User: How does a nanobody grip a surface where exposed leucines and alanines lie among glutamates and arginines? The target is a BolA family transcriptional regulator from Pseudomonadota.

Target: MDQSKRLIAIEERLRESLSVELLEIADESHMHKGHPGAASGGSHFALTIAAREFDGITLVERHRLIYSALAEFIPADIHALRITIITTQNSSNRAN

Starting nanobody: EVQLQASGGGLVQAGGSLRLSCAASGRTGGLNAMAWFRQAPGKEREFVTAITLVLGSTSYTDSVKGRFTISRDNAKNTVYLEMNSLKPEDTAVYYCATGRPFNPEKARRPESMNYWGQGTQVTVSS

Backbone model:
Amino acid sequence: MDQSKRLIAIEERLRESLSVELLEIADESHMHKGHPGAASGGSHFALTIAAREFDGITLVERHRLIYSALAEFIPADIHALRITIITTQNSSNRAN
Amino acid sequence: EVQLQASGGGLVQAGGSLRLSCAASGRTGGLNAMAWFRQAPGKEREFVTAITLVLGSTSYTDSVKGRFTISRDNAKNTVYLEMNSLKPEDTAVYYCATGRPFNPEKARRPESMNYWGQGTQVTVSS
């Protein structure tokens, strides 16, 4: 599976499991900054995500939901995953 | 790749109780909800109850609230349905299913389920 198909599959699985409000996935396998000859081809992804299921639960629980949704991709398709969770509100409509 | 084995059905008199179980085997990663649906002859399959596997949240259709209880044993990949105060209207084939949503309200939808068990017959006589 090429990298663009892998990105699509990961996005589809996240949208299947979560009510996504924001989703950005980037391939960071080539982000070995400052290292001449750094190997490419690792499955390193950066994920930025907001979802309604994150409301009212802890950061640890939010990470558990994400990793549970992607369980079939780890470790074969995702070697490393850097997660940024965007909180649109912490407890109610106060922030929005 | 995922097999669901439902069991525990049978014939019972009205007012009686049954306990159904649904055991999942195979590659269960990424499956985050388990649910019970039922289908009576000539009727559409309807939602009964669901439980989410990470947070343990539950949902019940109104007609079974207070009578049915869903629970899980994550170590055995098994969910149970305790059915009490059974009524003739509860007569149906009961199907367990598993899907990917973390939200128990999304797990009410049959289209959210990726795998289905073969069902177990529950018959409640008057």

Reply: It has to cover nonpolar side chains while accommodating the charges beside them. All structures and binding effects here are predictions, and experiments might disagree. Numbering is sequential along each chain, with no antibody scheme.

User: The binder's G30 in CDR1 grazes target S68, A69 and A71, and its K106 in CDR3 hydrogen-bonds to target S19. What do G30I and K106R do together?

Reply: The pair is predicted to be very harmful. The variant has no reliable modelled placement, so contacts cannot show which substitution is responsible. The starting design remains the baseline.

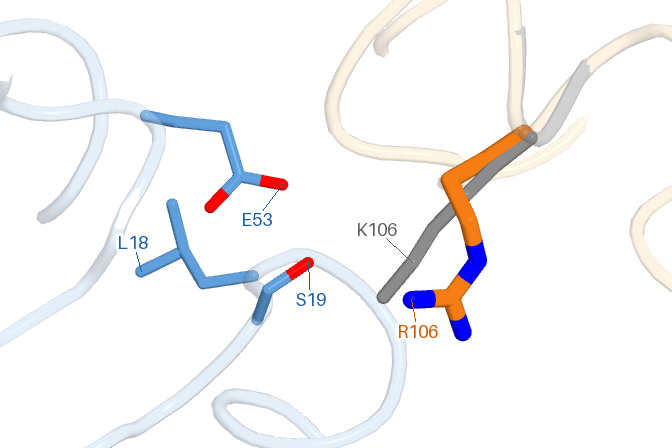
K106R, overlaid on the earlier pose, with the old side chain gray, the new one orange and target L18, S19 and E53 blue. Here and below, any dashes link polar atoms that lie close in one sampled model; some don't hold up in repeat predictions, and the text doesn't count them.

User: What about T52N with R100H? T52 in CDR2 has no lasting contact. R100 in CDR3 lies against target R13 and E16, forming salt bridges with E16 and E72.

Reply: They are predicted to be helpful, and both enter the baseline. N52 makes no stable contact, while H100 still meets R13 and E16, without salt bridges. Binder N32 gains a hydrogen bond to target S68, though contacts with target A69, E53 and the K106 partner S19 are reduced. Mostly neutral histidine might ease repulsion from R13, but this variant cannot separate the substitutions.

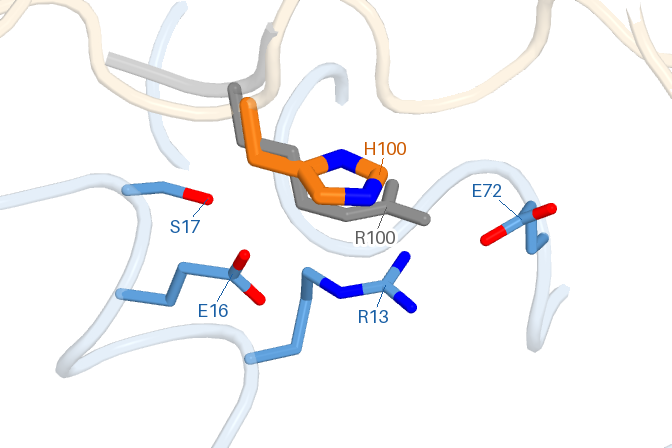
R100H with target R13, E16, S17 and E72.

User: And G30V with N103M? G30 skims target S68, A69, A71 and E72, and N103 in CDR3 now hydrogen-bonds to target S19.

Reply: This variant is predicted to be harmful. V30 rests on E72, while M103 loses the hydrogen bond and only brushes target E53. Binder E105 gains a salt bridge to target R52, and K106 bonds to the target's R15 backbone. Perhaps the lost bond or lost glycine flexibility outweighs these gains.

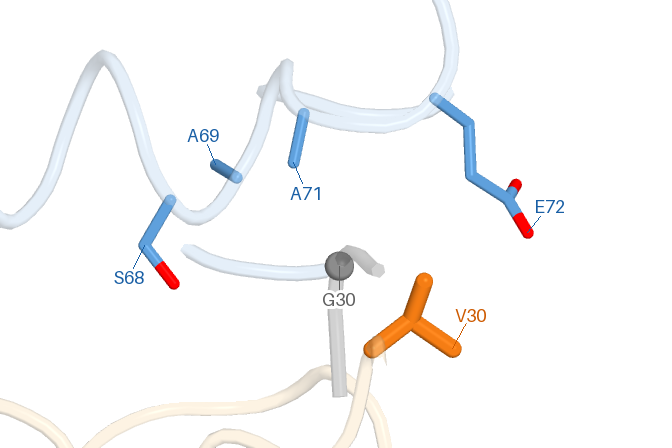
G30V with target S68, A69, A71 and E72.

User: H100 sits against target R13 and E16. What happens on reverting it, H100R?

Reply: That is predicted to be harmless, with no real change, so the baseline keeps histidine. Arginine regains the E16 salt bridge but brings positive charge near R13, effects that may cancel. This suggests that T52N contributed to the earlier gain, though its contacts don't show how.

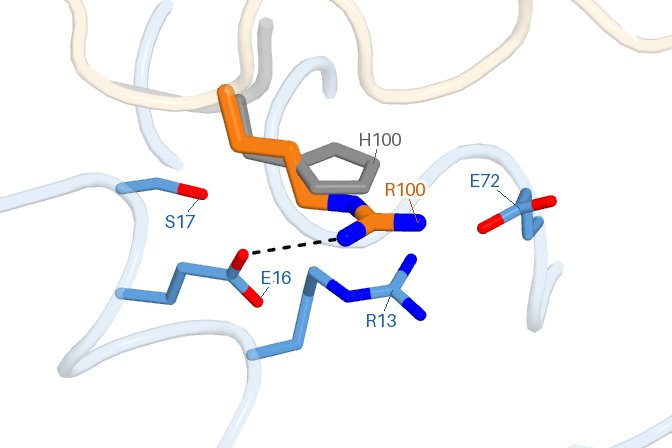
H100R with target R13, E16, S17 and E72.

User: F102 in CDR3 contacts target S17, L18, L65 and S68, and bonds to S17 backbone to backbone. How does F102L fare?

Reply: It is predicted to be harmful. Leucine keeps the backbone bond and most packing but loses S68, while binder N103 picks up target E53. The larger aromatic ring probably fills this space better.

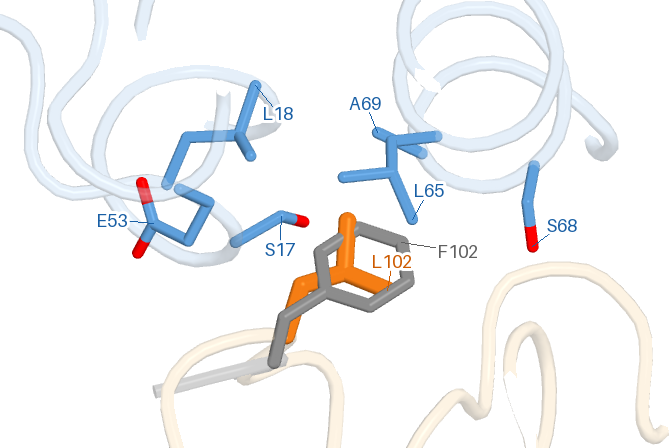
F102L with target S17, L18, L65, S68 and A69.

User: Consider G29A, K106R and N114K. G29 in CDR1 grazes target A71 and E72, K106 brushes target R15, E16, L18 and S19, and N114 in CDR3 hydrogen-bonds to E16.

Reply: Together they are predicted to be helpful, and all are carried forward. A29 settles on A71, and R106 hydrogen-bonds to the backbone of E16 and L18. Binder F102 and N103 regain packing with target A69 and E53, respectively. K114 loses the E16 bond and sits near positive target R13. The added packing and backbone bonds plausibly outweigh that cost, but no substitution earns the credit alone.

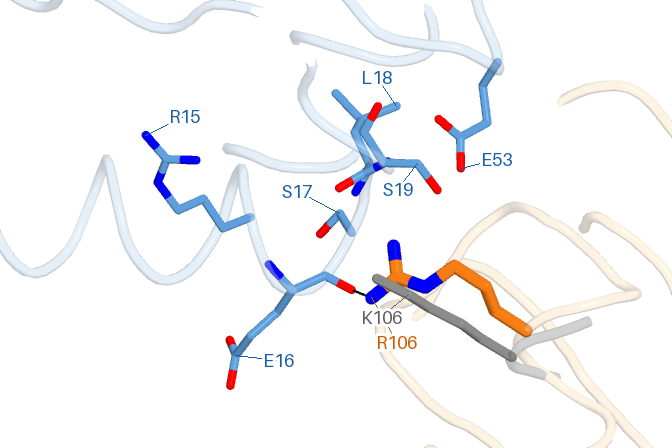
K106R with target R15, E16, L18 and S19.

User: P101 in CDR3 has only glancing contact with target E16 and S17. What does P101K do?

Reply: Lysine there is predicted to be harmful. It bonds to the E16 backbone, and binder H100 gains a backbone bond to S17, but R106 loses its bond to target L18. Proline may hold the loop in a shape that positions R106.

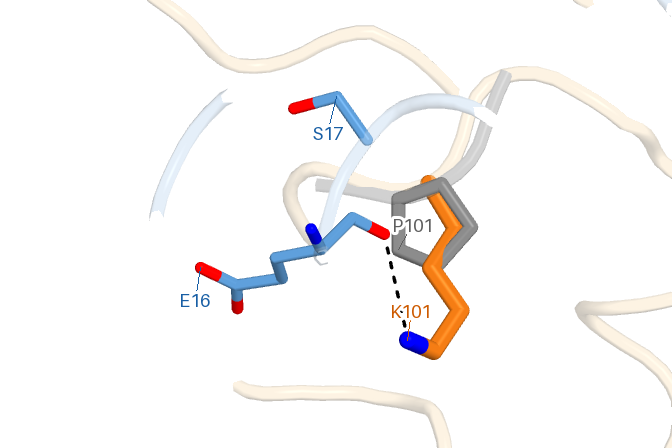
P101K with target E16 and S17.

User: And N32R with P101R? N32 in CDR1 hydrogen-bonds to target S68, while P101 skims E16 and S17.

Reply: The combination is predicted to be very harmful, and no dependable bound arrangement emerges. Two bulky arginines might crowd the interface or reshape the loops, but there are no contacts to confirm this.

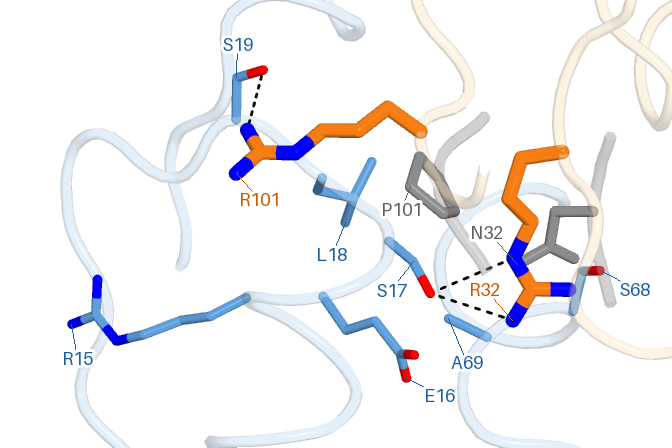
P101R and N32R with target E16, S17, S68 and A69.

User: What if that proline beside target E16 and S17 becomes glycine, P101G?

Reply: This is predicted to be harmful. Glycine makes the same light contacts, yet once more H100 gains its S17 bond and R106 loses target L18. A long side chain and an absent one give similar results, which points to proline's rigidity as the useful property.

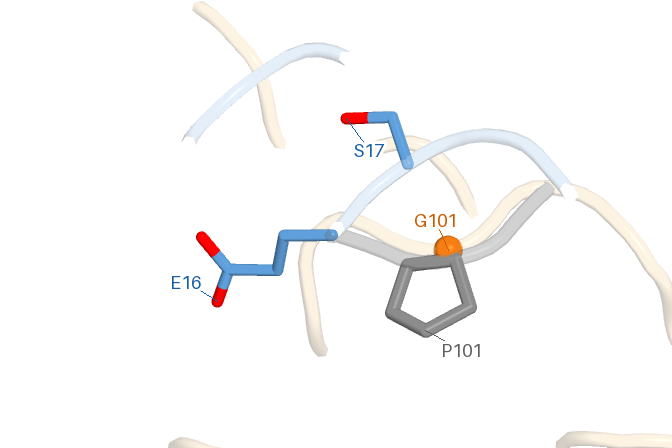
P101G with target E16 and S17.

User: R106 bonds to the target backbone at E16 and L18. How about R106Y?

Reply: Tyrosine is predicted to be harmful. It merely brushes target S19, and binder F102 loses target S68 and A69. A single hydroxyl probably cannot replace arginine's spread of hydrogen-bond donors.

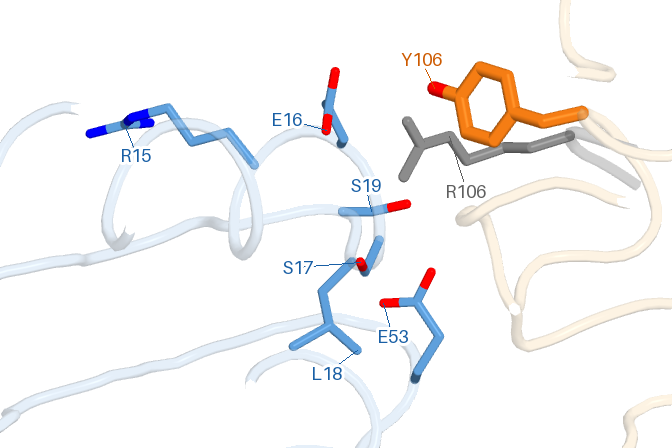
R106Y with target E16, L18 and S19.

User: Take H100D with P101T. H100 lies against target R13 and E16, and P101 grazes E16 and S17.

Reply: These are predicted to be very harmful. D100 loses that packing and puts negative charge near E16, while T101 stays in light contact. Binder A29 loses target A71, and F102 loses S68 and A69, although N103 bonds to target S19. Repulsion and a looser loop could both contribute.

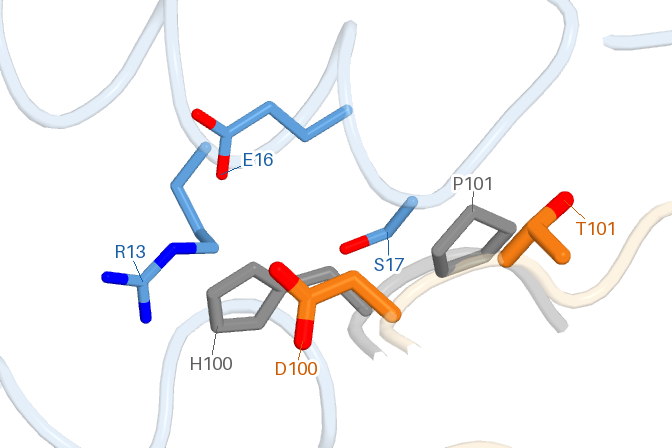
H100D and P101T with target R13, E16 and S17.

User: L55 in CDR2 rests against target I57, E61 and L65. What follows from L55T?

Reply: It is predicted to be very harmful. Threonine only just reaches L65, and binder V54 loses its backbone hydrogen bond to target R64. A shorter, more polar side chain seems unable to cover this patch.

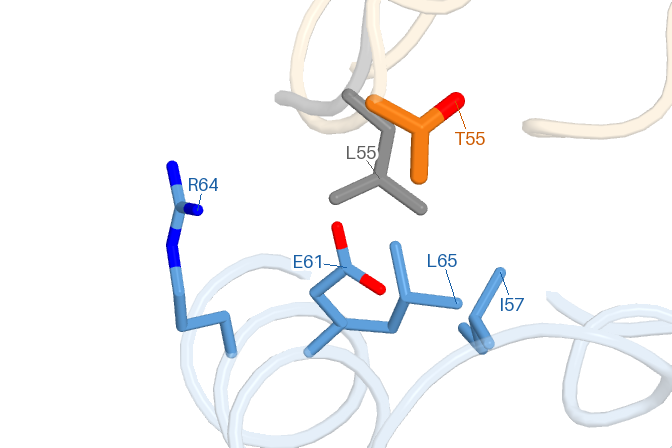
L55T with target I57, E61, R64 and L65.

User: What about A29G, F102L and R106L? A29 meets target A71, F102 spans target S17, L18, L65, S68 and A69, and R106 bonds to the E16 and L18 backbone.

Reply: The set is predicted to be very harmful. G29 and L106 keep only faint contacts, and L102 loses S68 and A69. Binder N32 trades its S68 hydrogen bond for packing. New bonds from H100 to target S17 and N103 to target S19 apparently cannot offset the smaller side chains.

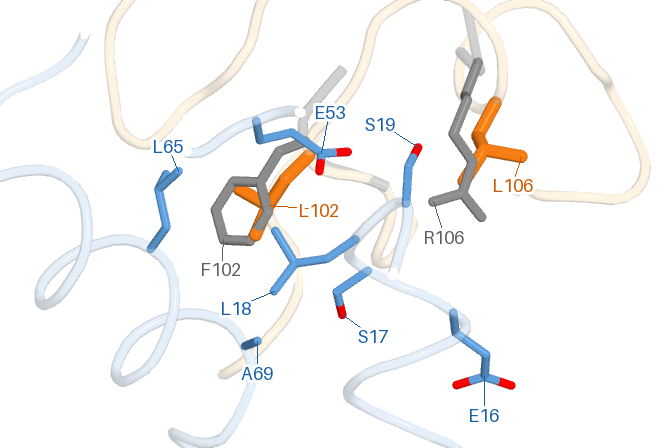
F102L and R106L with target E16, S17, L18, L65 and A69.

User: And L55F with N103R? L55 contacts target I57, E61 and L65, and N103 lies against target E53.

Reply: This pairing is predicted to be very harmful. Both positions keep those partners, and H100 adds target S17, but R103 approaches positive target R52, and binder V54 loses its bond and packing with target R64. The ring's bulk, charge repulsion or both may be responsible.

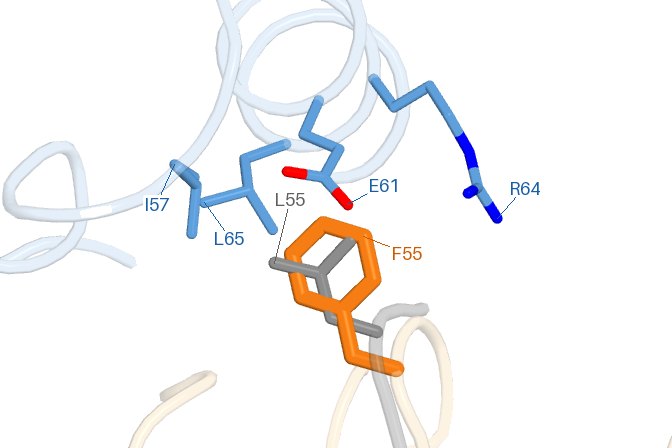
L55F with target I57, E61, R64 and L65.

User: A33 in CDR1 has no persistent target contact. What does A33S do?

Reply: It is predicted to be helpful and joins the baseline. Serine makes no lasting contact either, so the interface contacts don't explain the gain.

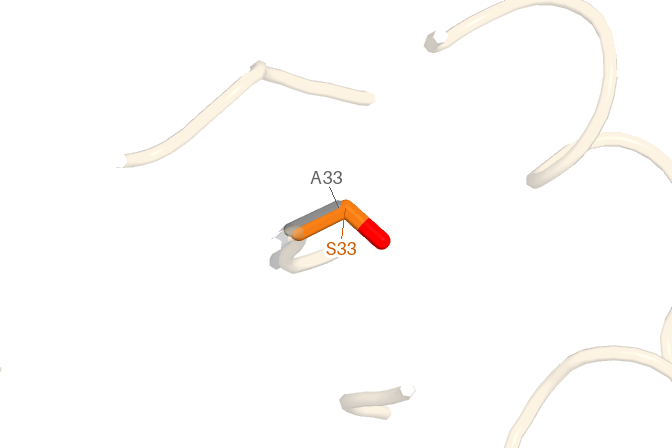
A33S, with no target residue close enough to draw.

User: How about L55N, at the leucine lying against target I57, E61 and L65?

Reply: Asparagine is predicted to be very harmful. It holds none of those contacts, binder V54 loses target R64, and A29 loses packing with target E72. As with threonine, a polar group probably suits this patch poorly.

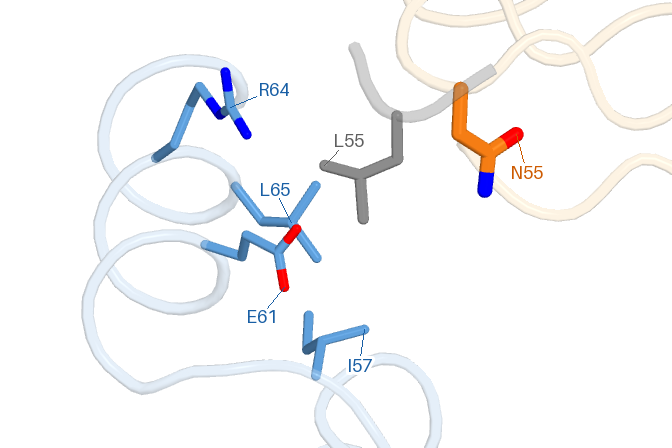
L55N with target I57, E61, R64 and L65.

User: Which design comes out best?

Reply: The one carrying G29A, A33S, T52N, R100H, K106R and N114K. It is predicted to be far better than the start, and its interface is modelled with confidence.

Final nanobody: EVQLQASGGGLVQAGGSLRLSCAASGRTAGLNSMAWFRQAPGKEREFVTAINLVLGSTSYTDSVKGRFTISRDNAKNTVYLEMNSLKPEDTAVYYCATGHPFNPERARRPESMKYWGQGTQVTVSS

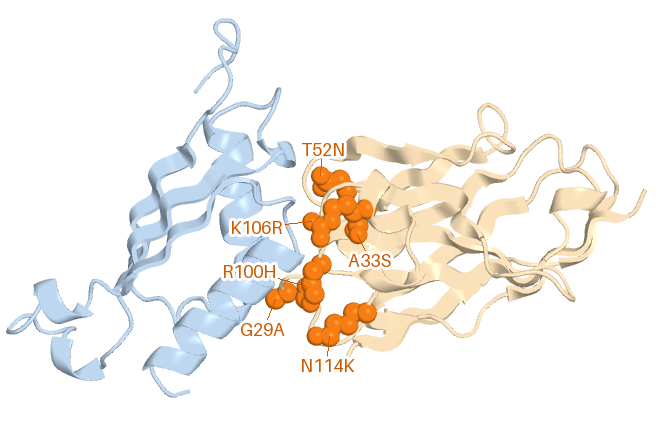
The final complex, with the target pale blue, the binder pale orange and side chains that differ from the start as orange spheres.

User: What does this target want from a binder?

Reply: The predictions favor two hydrophobic anchors on the binder: L55 against target I57, E61 and L65, with neighboring V54 bonding to R64, and aromatic F102 reaching from target S17 and L18 to L65, S68 and A69. Around them, they favor rigid P101 and an arginine at 106 donating hydrogen bonds to the target backbone. Small A29 on target A71 and polar N32 on S68 fit too, though neither is changed alone. Position 100 accepts histidine or arginine, and S33 helps without direct contact.

They disfavor polar replacements for L55, leucine at 102, tyrosine at 106 and loss of the proline. Combined substitutions also suggest, less firmly, avoiding extra bulk at binder positions 30, 32 and 55, negative charge beside target E16 and positive charge beside target R52.